Scientist: The target is 30S ribosomal protein S15 from Mycoplasma: MSTQSSVNCGDYVFQLQSVWKQIKKLQVHLKQNKKDYYGKLALAKLLSKRRKFLNYLKSKSFDDYQKVIREQSSKSKVVSS

The starting binder is an antibody Fv, numbered sequentially along each chain: VH: QVQLQESGPGLVKPSETLSLTCTVSGFSISDYYWHWVRQAPGKGLEWLGVIIPGGITFYNTPFTSRLTISVDTSKNQFSLKLSSVTAADTAVYYCARSYSTPIDHWGQGTLVTVSS VL: EIVLTQSPDFQSVTPKEKVTITCRASQSTDADLHWYQQKPDQSPKLLIKHDSTLESGIPSRFSGSGSGTDFTLTINSLEAEDAATYYCQQRHPYGTTFGQGTKLEIK

Backbone model:
């Protein structure tokens, strides 16, 4: 059980989780649809949105920032059970 | 079968905002790209814009200042708002779907007349 | 911006004849070209996708060809129900463009 600054940062953590799901889904789609230029531009915009939210979260709650980074990184030690 | 149904007022006054909703059945709206296309009486097809997963939008250049496309995933609907309309905006409006680049499903279309 | 120009604008055609409709892009791109049929008072329907791939349920008398800037829709033995307006379409990095349409009428 972790202590979080939950009021404002919880909304950003939720938004980052949602954006990440969209990014991963779009990356899979684009491997199979290489001429989908709308999808490619949308991926760039989603990555930019993720970067902006991470920067804000880092400035407001470094602990929540690190948690999100660990969960979304393939190198994370987060238990996946 | 996928079914796309446009709904909204058929008559809009000049300078007001045209507002349409497309109700999608048969598939989750978050899995596809959703377009608005219009056709003025006796004229060809004109692409207005698209919304794709994550709420990302692309608008045809003449419409970038007047057009808003949005999605409501809880209602499986997406919508069009076109502000500051004139008689030139009188057209049949279609909602449509694509998975990649071809538009593979079209709604039945709804006529919107802009008149005093 | 890329413009798609179709030829001809109108054609009066005899049943059972071969019909060719062209679509020319103002610039060459890697974008695929798609063809749609719109019968009177109906919504458009996808005929040909990705230049030459026939959509499921579309009769084999329809075919598509071309690359670069020059694309062709062919109807190899016209039937009465093929009287319609035909549109080409390309998706570009920042938008989608339709040709102006080609109307086929039966003689």
């Amino acid at each position: 059980m972790s202590t979080q600054s939950s009021v404002n940062c919880g909304d950003y953590v939720f938004q980052l989780q949602s954006v990440w799901k969209q990014i991963k889904k779009l990356q899979v789609h684009l491997k199979q649809n290489k001429k989908d230029y709308y999808g490619k531009l949308a991926l760039a915009k989603l990555l930019s949105k993720r970067r902006k939210f991470l920067n804000y979260l880092k400035s407001k709650s470094f602990d929540d920032y690190q948690k999100v980074i660990r969960e979304q990184s393939s190198k994370s030690k987060v238990v996946s059970s | 079968q996928v079914q796309l149904q446009e709904s909204g007022p058929g008559l809009v006054k000049p300078s007001e905002t045209l507002s349409l909703t497309c109700t999608v059945s048969g598939f989750s709206i978050s899995d596809y790209y959703w377009h608005w296309v219009r056709q003025a009486p006796g004229k060809g097809l004109e692409w207005l814009g698209v919304i794709i997963p994550g709420g990302i939008t692309f608008y045809n250049t003449p419409f970038t200042s007047r057009l808003t496309i949005s999605v409501d995933t809880s209602k499986n609907q997406f919508s069009l708002k076109l502000s500051s309309v004139t008689a030139a905006d009188t057209a049949v409006y279609y909602c449509a779907r694509s998975y990649s680049t071809p538009i593979d499903h079209w709604g039945q279309g709804t006529l919107v007349t802009v008149s005093s | 911006e890329i413009v798609l120009t179709q030829s001809p604008d109108f054609q009066s055609v005899t049943p059972k004849e071969k019909v060719t409709i062209t679509c020319r892009a103002s610039q060459s791109t890697d974008a695929d070209l798609h063809w749609y049929q719109q019968k009177p008072d109906q919504s458009p329907k996808l005929l040909i996708k990705h230049d030459s791939t026939l959509e499921s349920g579309i009769p084999s008398r329809f075919s598509g060809s071309g690359s670069g800037t020059d694309f062709t829709l062919t109807i190899n033995s016209l039937e009465a129900e093929d009287a319609a307006t035909y549109y080409c379409q390309q998706r570009h990095p920042y938008g989608t463009t339709f040709g102006q349409g080609t109307k086929l009428e039966i003689k």

How does it sit on the target?

Colleague: Every structure and outcome here is predicted, and none is measured. The Fv covers a mostly helical patch centred on target Tyr38. VH Trp47, Val50 and Phe58 and VL Arg91 surround that ring, while VL Gly95 and Thr96 hydrogen-bond to the residue. On one side, the binder makes polar contacts with target Lys25, His29, Asn33, Lys35 and Asp36. On the other, it rests against target Leu41, Ala42, Lys45 and Leu46. We'll call the best design so far the template, beginning with this one.

Scientist: Is VH Tyr33→Gly + VH Ile56→Pro + VH Ser100→Asn a gain or a loss for binding?

Colleague: A large predicted loss, with no reliable pose. Glycine removes the side chain that hydrogen-bonds to target His29 and Asp36. Proline replaces an isoleucine lying against target Ala42, Lys45 and Leu46, and asparagine alters the partner of target Asn33. Any of them could be responsible.

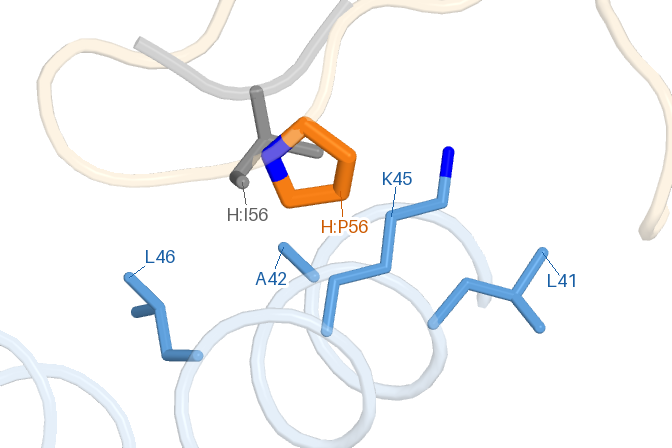
VH Ile56→Pro laid onto the template's pose near target Leu41, Ala42, Lys45 and Leu46, with the old side chain gray, the new one orange and target residues blue. Dashes in these pictures mark polar contacts in a single prediction; the text counts only contacts that most of the models share.

Scientist: Is VH Val50→Lys a help, a hindrance or neither?

Colleague: A severe hindrance to predicted binding. This CDR-H2 valine sits against target Tyr38, and the variant cannot be placed with confidence. A long, charged side chain probably fits badly in the nonpolar enclosure around that ring.

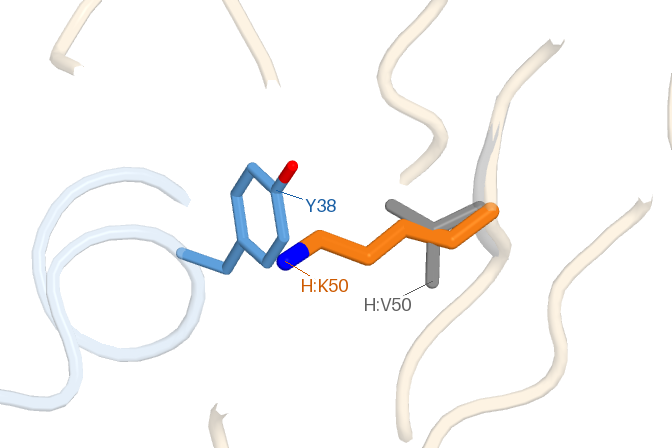
VH Val50→Lys laid onto the template's pose beside target Tyr38.

Scientist: Would VH Tyr99→Thr + VH Ser100→Lys + VL Tyr94→Asp bind better or worse than the template?

Colleague: Much worse, by prediction. In the template, the two CDR-H3 residues hydrogen-bond to target His29 and Asn33, and VL Tyr94 touches target Leu41. Removing two rings and adding two charges may spoil that fit, but the new contacts are uncertain.

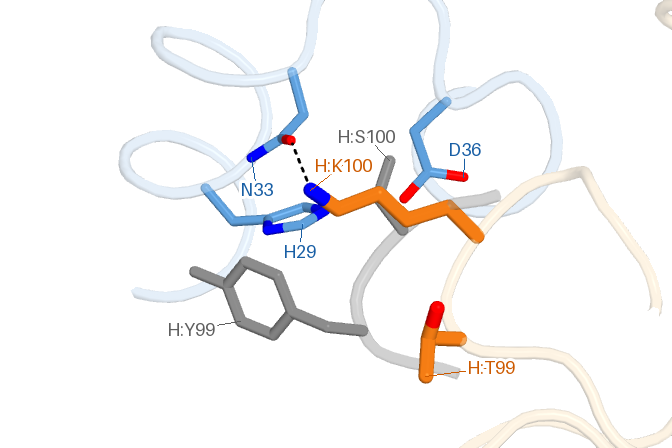
VH Ser100→Lys + VH Tyr99→Thr with target His29, Asn33 and Asp36.

Scientist: Following VL Asp30→Tyr, how does the binder compare with the template?

Colleague: It is predicted to bind comparably. This CDR-L1 position hydrogen-bonds to target Lys35 through its backbone, which tyrosine does as well. The aspartate's charge seems dispensable.

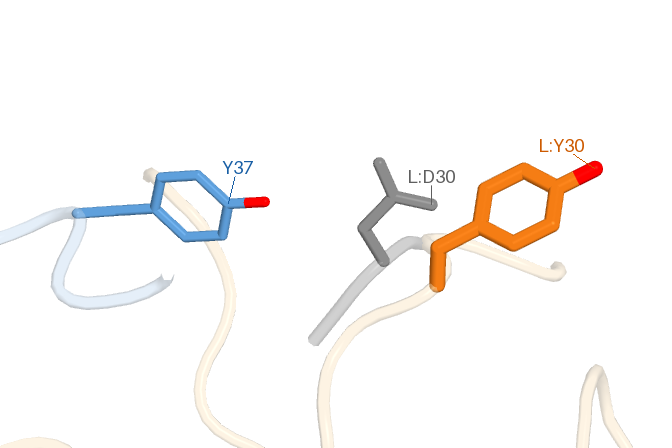
VL Asp30→Tyr beside target Tyr37.

Scientist: Would VH Ser30→Gly + VH Ser100→Arg + VL Pro93→Leu bind less well?

Colleague: Yes, far less well in the prediction, and no convincing pose emerges. The original residues meet target Lys25, Asn33 and Tyr37, respectively. Arginine may be too bulky where the small serine bonds to target Asn33, though this variant cannot separate the three effects.

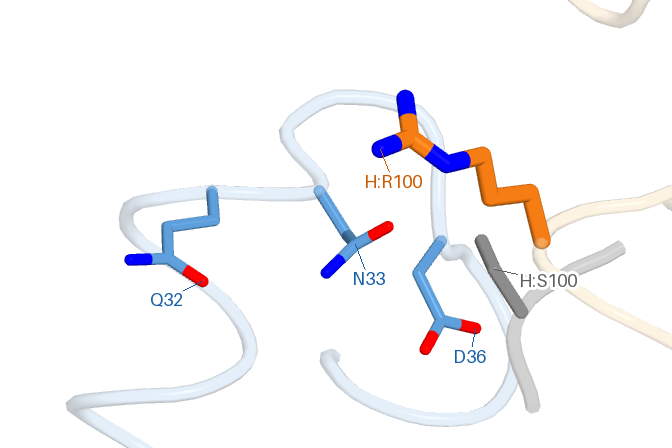
VH Ser100→Arg with target Gln32, Asn33 and Asp36.

Scientist: Is VL Asp32→Glu tolerated without loss of affinity?

Colleague: Yes, predicted affinity is about unchanged. The longer glutamate still lies against target Lys35 but loses the aspartate's salt bridge to it, which suggests that this charge pair contributes little.

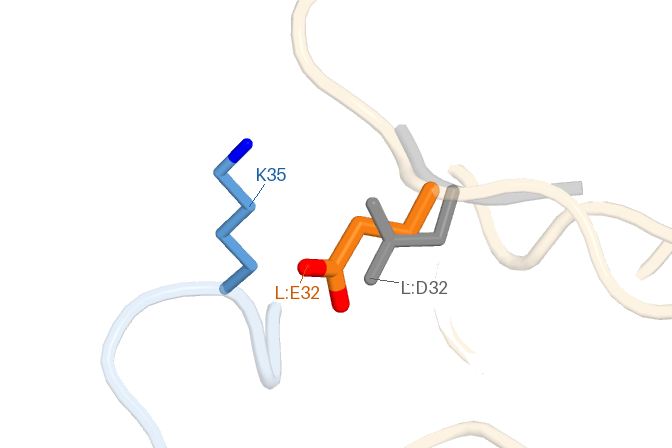
VL Asp32→Glu beside target Lys35.

Scientist: Is VH Asp31→Thr + VH Tyr33→Asn + VL Tyr94→Val a gain or a loss?

Colleague: A heavy computed loss. Threonine cannot keep the salt bridge to target Lys25, asparagine lacks tyrosine's reach toward target His29 and Asp36, and valine offers target Leu41 less surface. Without a trustworthy pose, these remain possible causes.

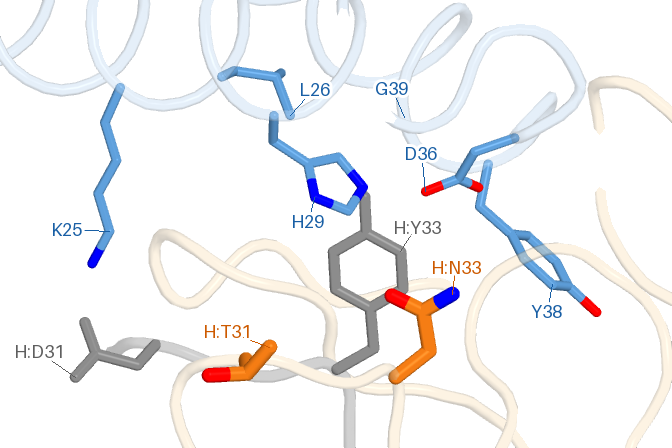
VH Tyr33→Asn + VH Asp31→Thr with target Lys25, His29, Asp36 and Tyr38.

Scientist: What is your verdict on VL Asp30→Phe: help, hindrance or neither?

Colleague: A predicted hindrance. The pose is too uncertain to say whether the backbone bond to target Lys35 survives. Since tyrosine is tolerated here, bulk alone is an unlikely cause, and the contacts don't explain the difference.

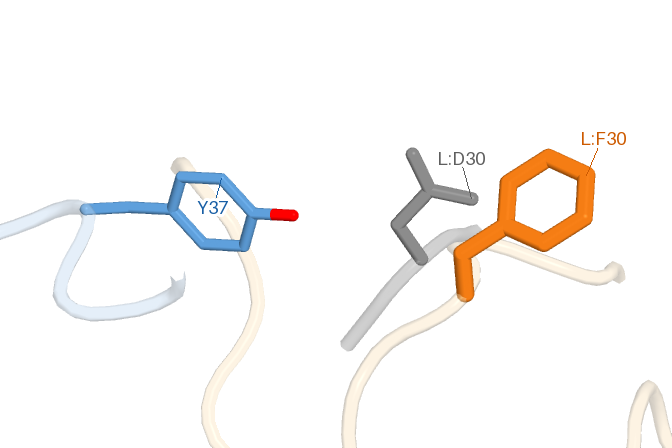
VL Asp30→Phe beside target Tyr37.

Scientist: Would VL Arg91→Gln bind better or worse?

Colleague: Better, by prediction, and it becomes the template. This CDR-L3 arginine forms a salt bridge with target Asp36 and leans on target Tyr37 and Tyr38. Glutamine gives up the bridge, stays against Tyr38 and hydrogen-bonds to the backbone of Tyr37. A shorter, neutral side chain may be easier to accommodate here, since burying a charge means stripping away its water.

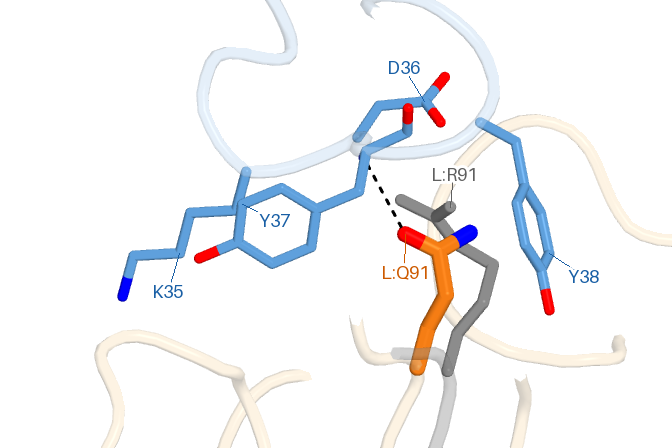
VL Arg91→Gln with target Lys35, Asp36, Tyr37 and Tyr38.

Scientist: Following VH Ile56→Asp + VL Gln91→Val + VL Tyr94→Phe, how does binding compare?

Colleague: Modelled binding is similar, so the template stays. Aspartate trades packing against target Ala42 and Lys45 for a salt bridge to that lysine. Valine still touches target Tyr38 but loses the bond to target Tyr37, and phenylalanine has no lasting hold on target Leu41. Elsewhere, VH Ser100 gains contact with target Asp36, and VL Gly95 loses its bond to target Tyr38. These changes may offset one another.

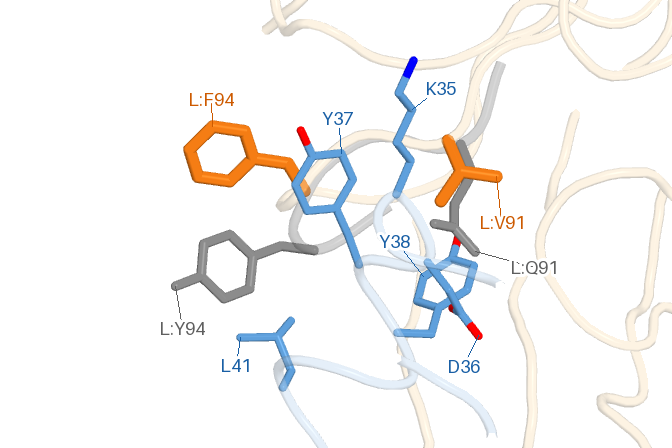
VL Gln91→Val + VL Tyr94→Phe with target Asp36, Tyr37, Tyr38 and Leu41.

Scientist: Would VH Tyr33→Val bind less well than the template?

Colleague: Yes, predicted binding falls sharply, leaving no dependable pose. In the current template, this CDR-H1 tyrosine hydrogen-bonds to target Asp36 and presses against both it and target Tyr38. Valine has neither the hydroxyl nor the reach. As a lone substitution, it points to the tyrosine itself as important.

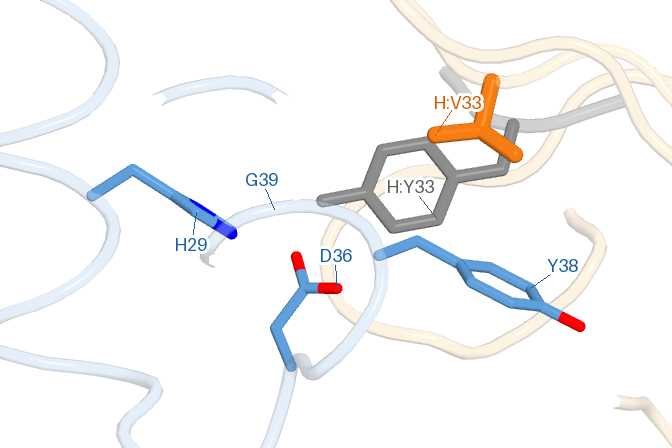
VH Tyr33→Val with target His29, Asp36, Tyr38 and Gly39.

Scientist: Is VH Ile56→Leu tolerated?

Colleague: Yes, with about the same expected affinity. Leucine keeps the contact with target Lys45 and drops the one with target Ala42, so the exact branching here seems to matter little.

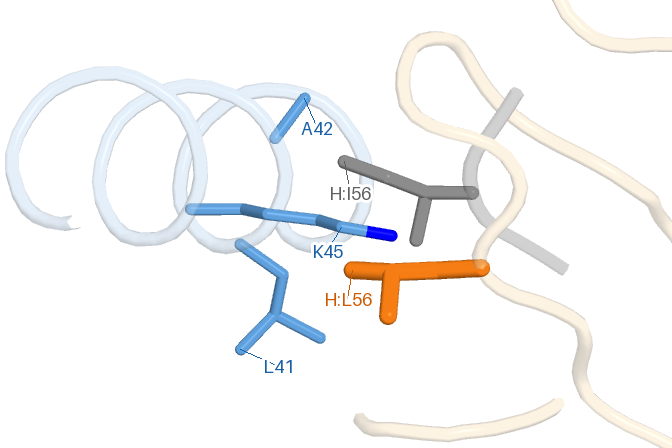
VH Ile56→Leu with target Leu41, Ala42 and Lys45.

Scientist: Is VH Tyr33→Phe + VH Ile52→Pro + VL Pro93→Leu a gain or a loss?

Colleague: A large predicted loss, with the pose unresolved. Phenylalanine lacks the hydroxyl that bonds to target Asp36, proline may distort CDR-H2 where isoleucine meets target Ala42, and leucine replaces the ring resting on target Tyr37. The missing hydroxyl is a plausible cause, but it isn't tested alone.

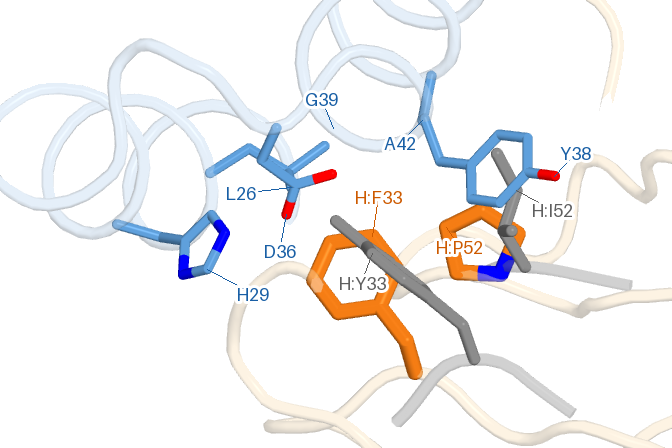
VH Tyr33→Phe + VH Ile52→Pro with target His29, Asp36, Tyr38 and Ala42.

Scientist: Does VH Ile52→Leu help, hinder or do neither?

Colleague: It helps predicted binding and joins VL Gln91 in the template. The side chain shifts its contact from target Ala42 to target Tyr38. Leucine branches farther from the backbone, which may suit it to that ring. The gain comes despite VL Tyr94 leaving target Leu41 and VL Gly95 losing its bond to target Tyr38.

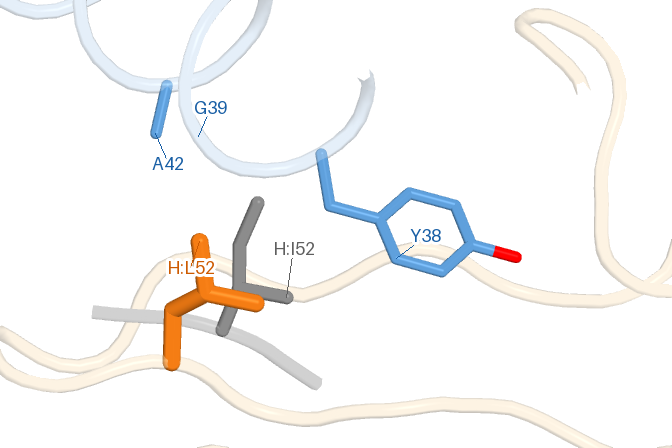
VH Ile52→Leu with target Tyr38, Gly39 and Ala42.

Scientist: After VL Pro93→Glu, how does the binder compare?

Colleague: It is expected to bind comparably. Proline rests on target Tyr37, whereas glutamate only grazes it and target Leu41. That packing apparently adds little.

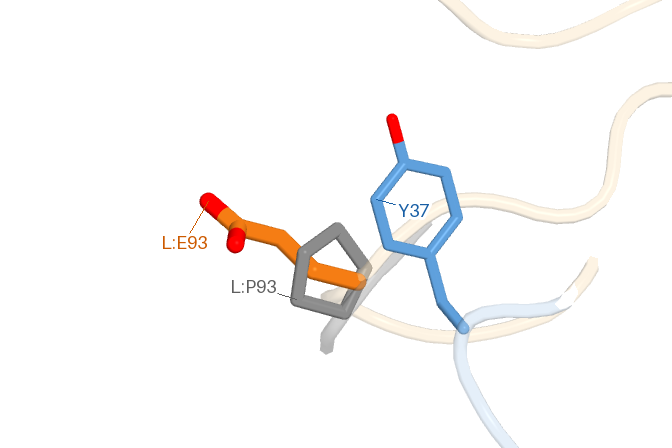
VL Pro93→Glu beside target Tyr37.

Scientist: Would VH Ser30→Arg + VH Gly54→Ser + VL Asp30→Gly bind less well?

Colleague: No, it is predicted to bind better, and all three enter the template. VH Arg30 makes a backbone hydrogen bond to target Lys25, which the serine by now only brushes. VH Ser54 reaches target Leu46, where glycine had just a faint contact with target Gln22. VL Gly30 keeps the backbone bond to target Lys35, and neighbouring VL Thr29 gains one to target Tyr37, perhaps because glycine lets the loop adjust. No single substitution can take the credit.

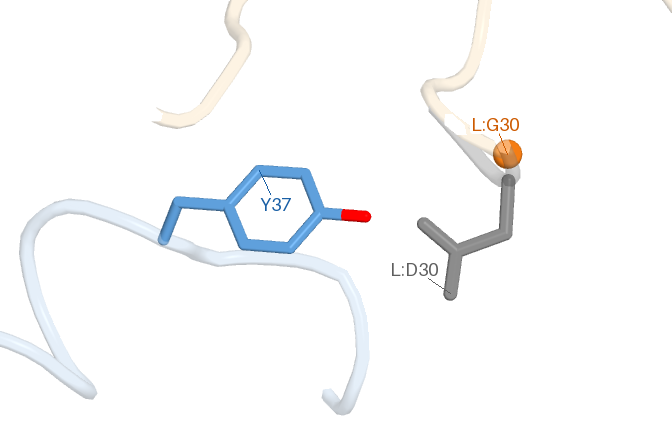
VL Asp30→Gly beside target Tyr37.

Scientist: Is VL Pro93→Leu tolerated on its own?

Colleague: Yes, computed affinity is about level, and the template keeps proline. Leucine only skims target Tyr37 and Leu41, in place of proline's closer fit on Tyr37, while VH Thr101 picks up target Asp36. This hints that the other substitutions drive the losses in the two earlier variants carrying this leucine, although the template differs.

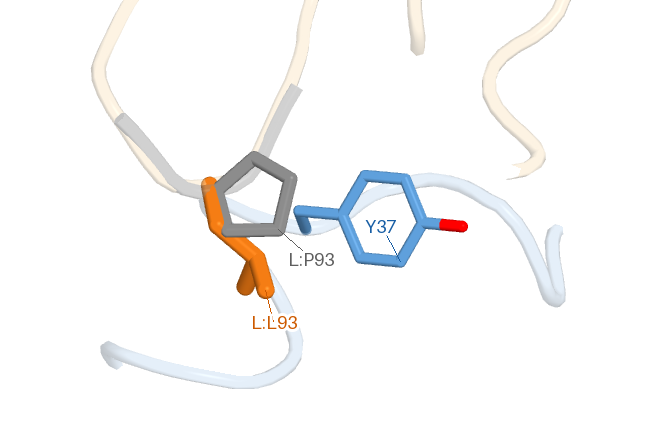
VL Pro93→Leu beside target Tyr37.

Scientist: Would VH Tyr33→Ala + VH Leu52→Asp + VH Ser54→Thr preserve affinity?

Colleague: No, predicted affinity drops steeply, and the binder finds no clear placement. Alanine removes the tyrosine's hold on target Asp36, aspartate puts a charge where leucine meets target Tyr38, and threonine adds bulk near target Leu46. The change at VH 33 might suffice, judging by valine there.

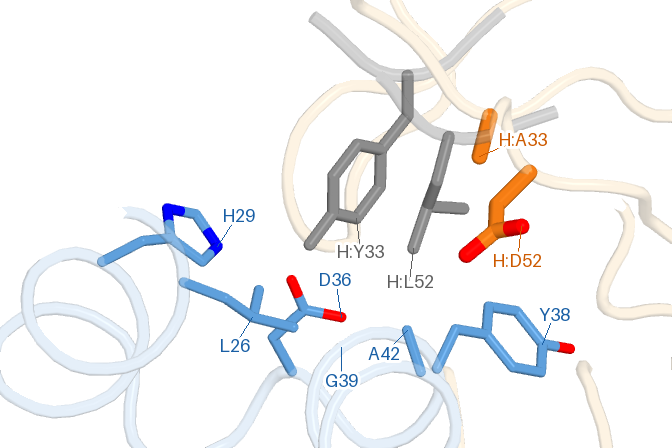
VH Tyr33→Ala + VH Leu52→Asp with target His29, Asp36, Tyr38 and Ala42.

Scientist: Which design is best overall?

Colleague: The one carrying VH Ser30→Arg + VH Ile52→Leu + VH Gly54→Ser + VL Asp30→Gly + VL Arg91→Gln: VH: QVQLQESGPGLVKPSETLSLTCTVSGFSIRDYYWHWVRQAPGKGLEWLGVILPSGITFYNTPFTSRLTISVDTSKNQFSLKLSSVTAADTAVYYCARSYSTPIDHWGQGTLVTVSS VL: EIVLTQSPDFQSVTPKEKVTITCRASQSTGADLHWYQQKPDQSPKLLIKHDSTLESGIPSRFSGSGSGTDFTLTINSLEAEDAATYYCQQQHPYGTTFGQGTKLEIK

It is predicted to bind far better than the starting design, with moderate confidence in the modelled interface.

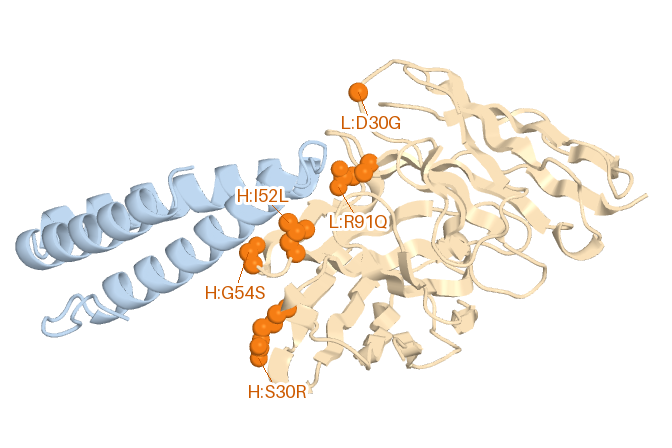
The whole final complex, with the target pale blue, the binder pale orange and side chains that differ from the start as orange spheres.

Scientist: What does this target want from a binder?

Colleague: The predictions favor an uncharged enclosure for target Tyr38, built from nonpolar VH Trp47, Val50, Leu52 and Phe58 and polar VL Gln91 and Thr96. They also favor tyrosine at VH 33, which joins VL Gln91 in hydrogen-bonding to target Asp36 in the best design. Around that core, VH Asp31, Tyr99 and Ser100 meet target Lys25, His29 and Asn33. These look worth keeping, and VH Arg30, VH Ser54 and VL Gly30 worth adopting together, though the evidence for both sets comes from combined substitutions.

There is more latitude at VH 56, VL 32 and VL 93, where some substitutions shed a contact at little predicted cost. The predictions argue against replacing VH Tyr33, placing lysine at VH 50 or placing phenylalanine at VL 30. Less certainly, they also discourage proline at VH 52 or 56, aspartate at VH 52 and larger side chains at VH 100.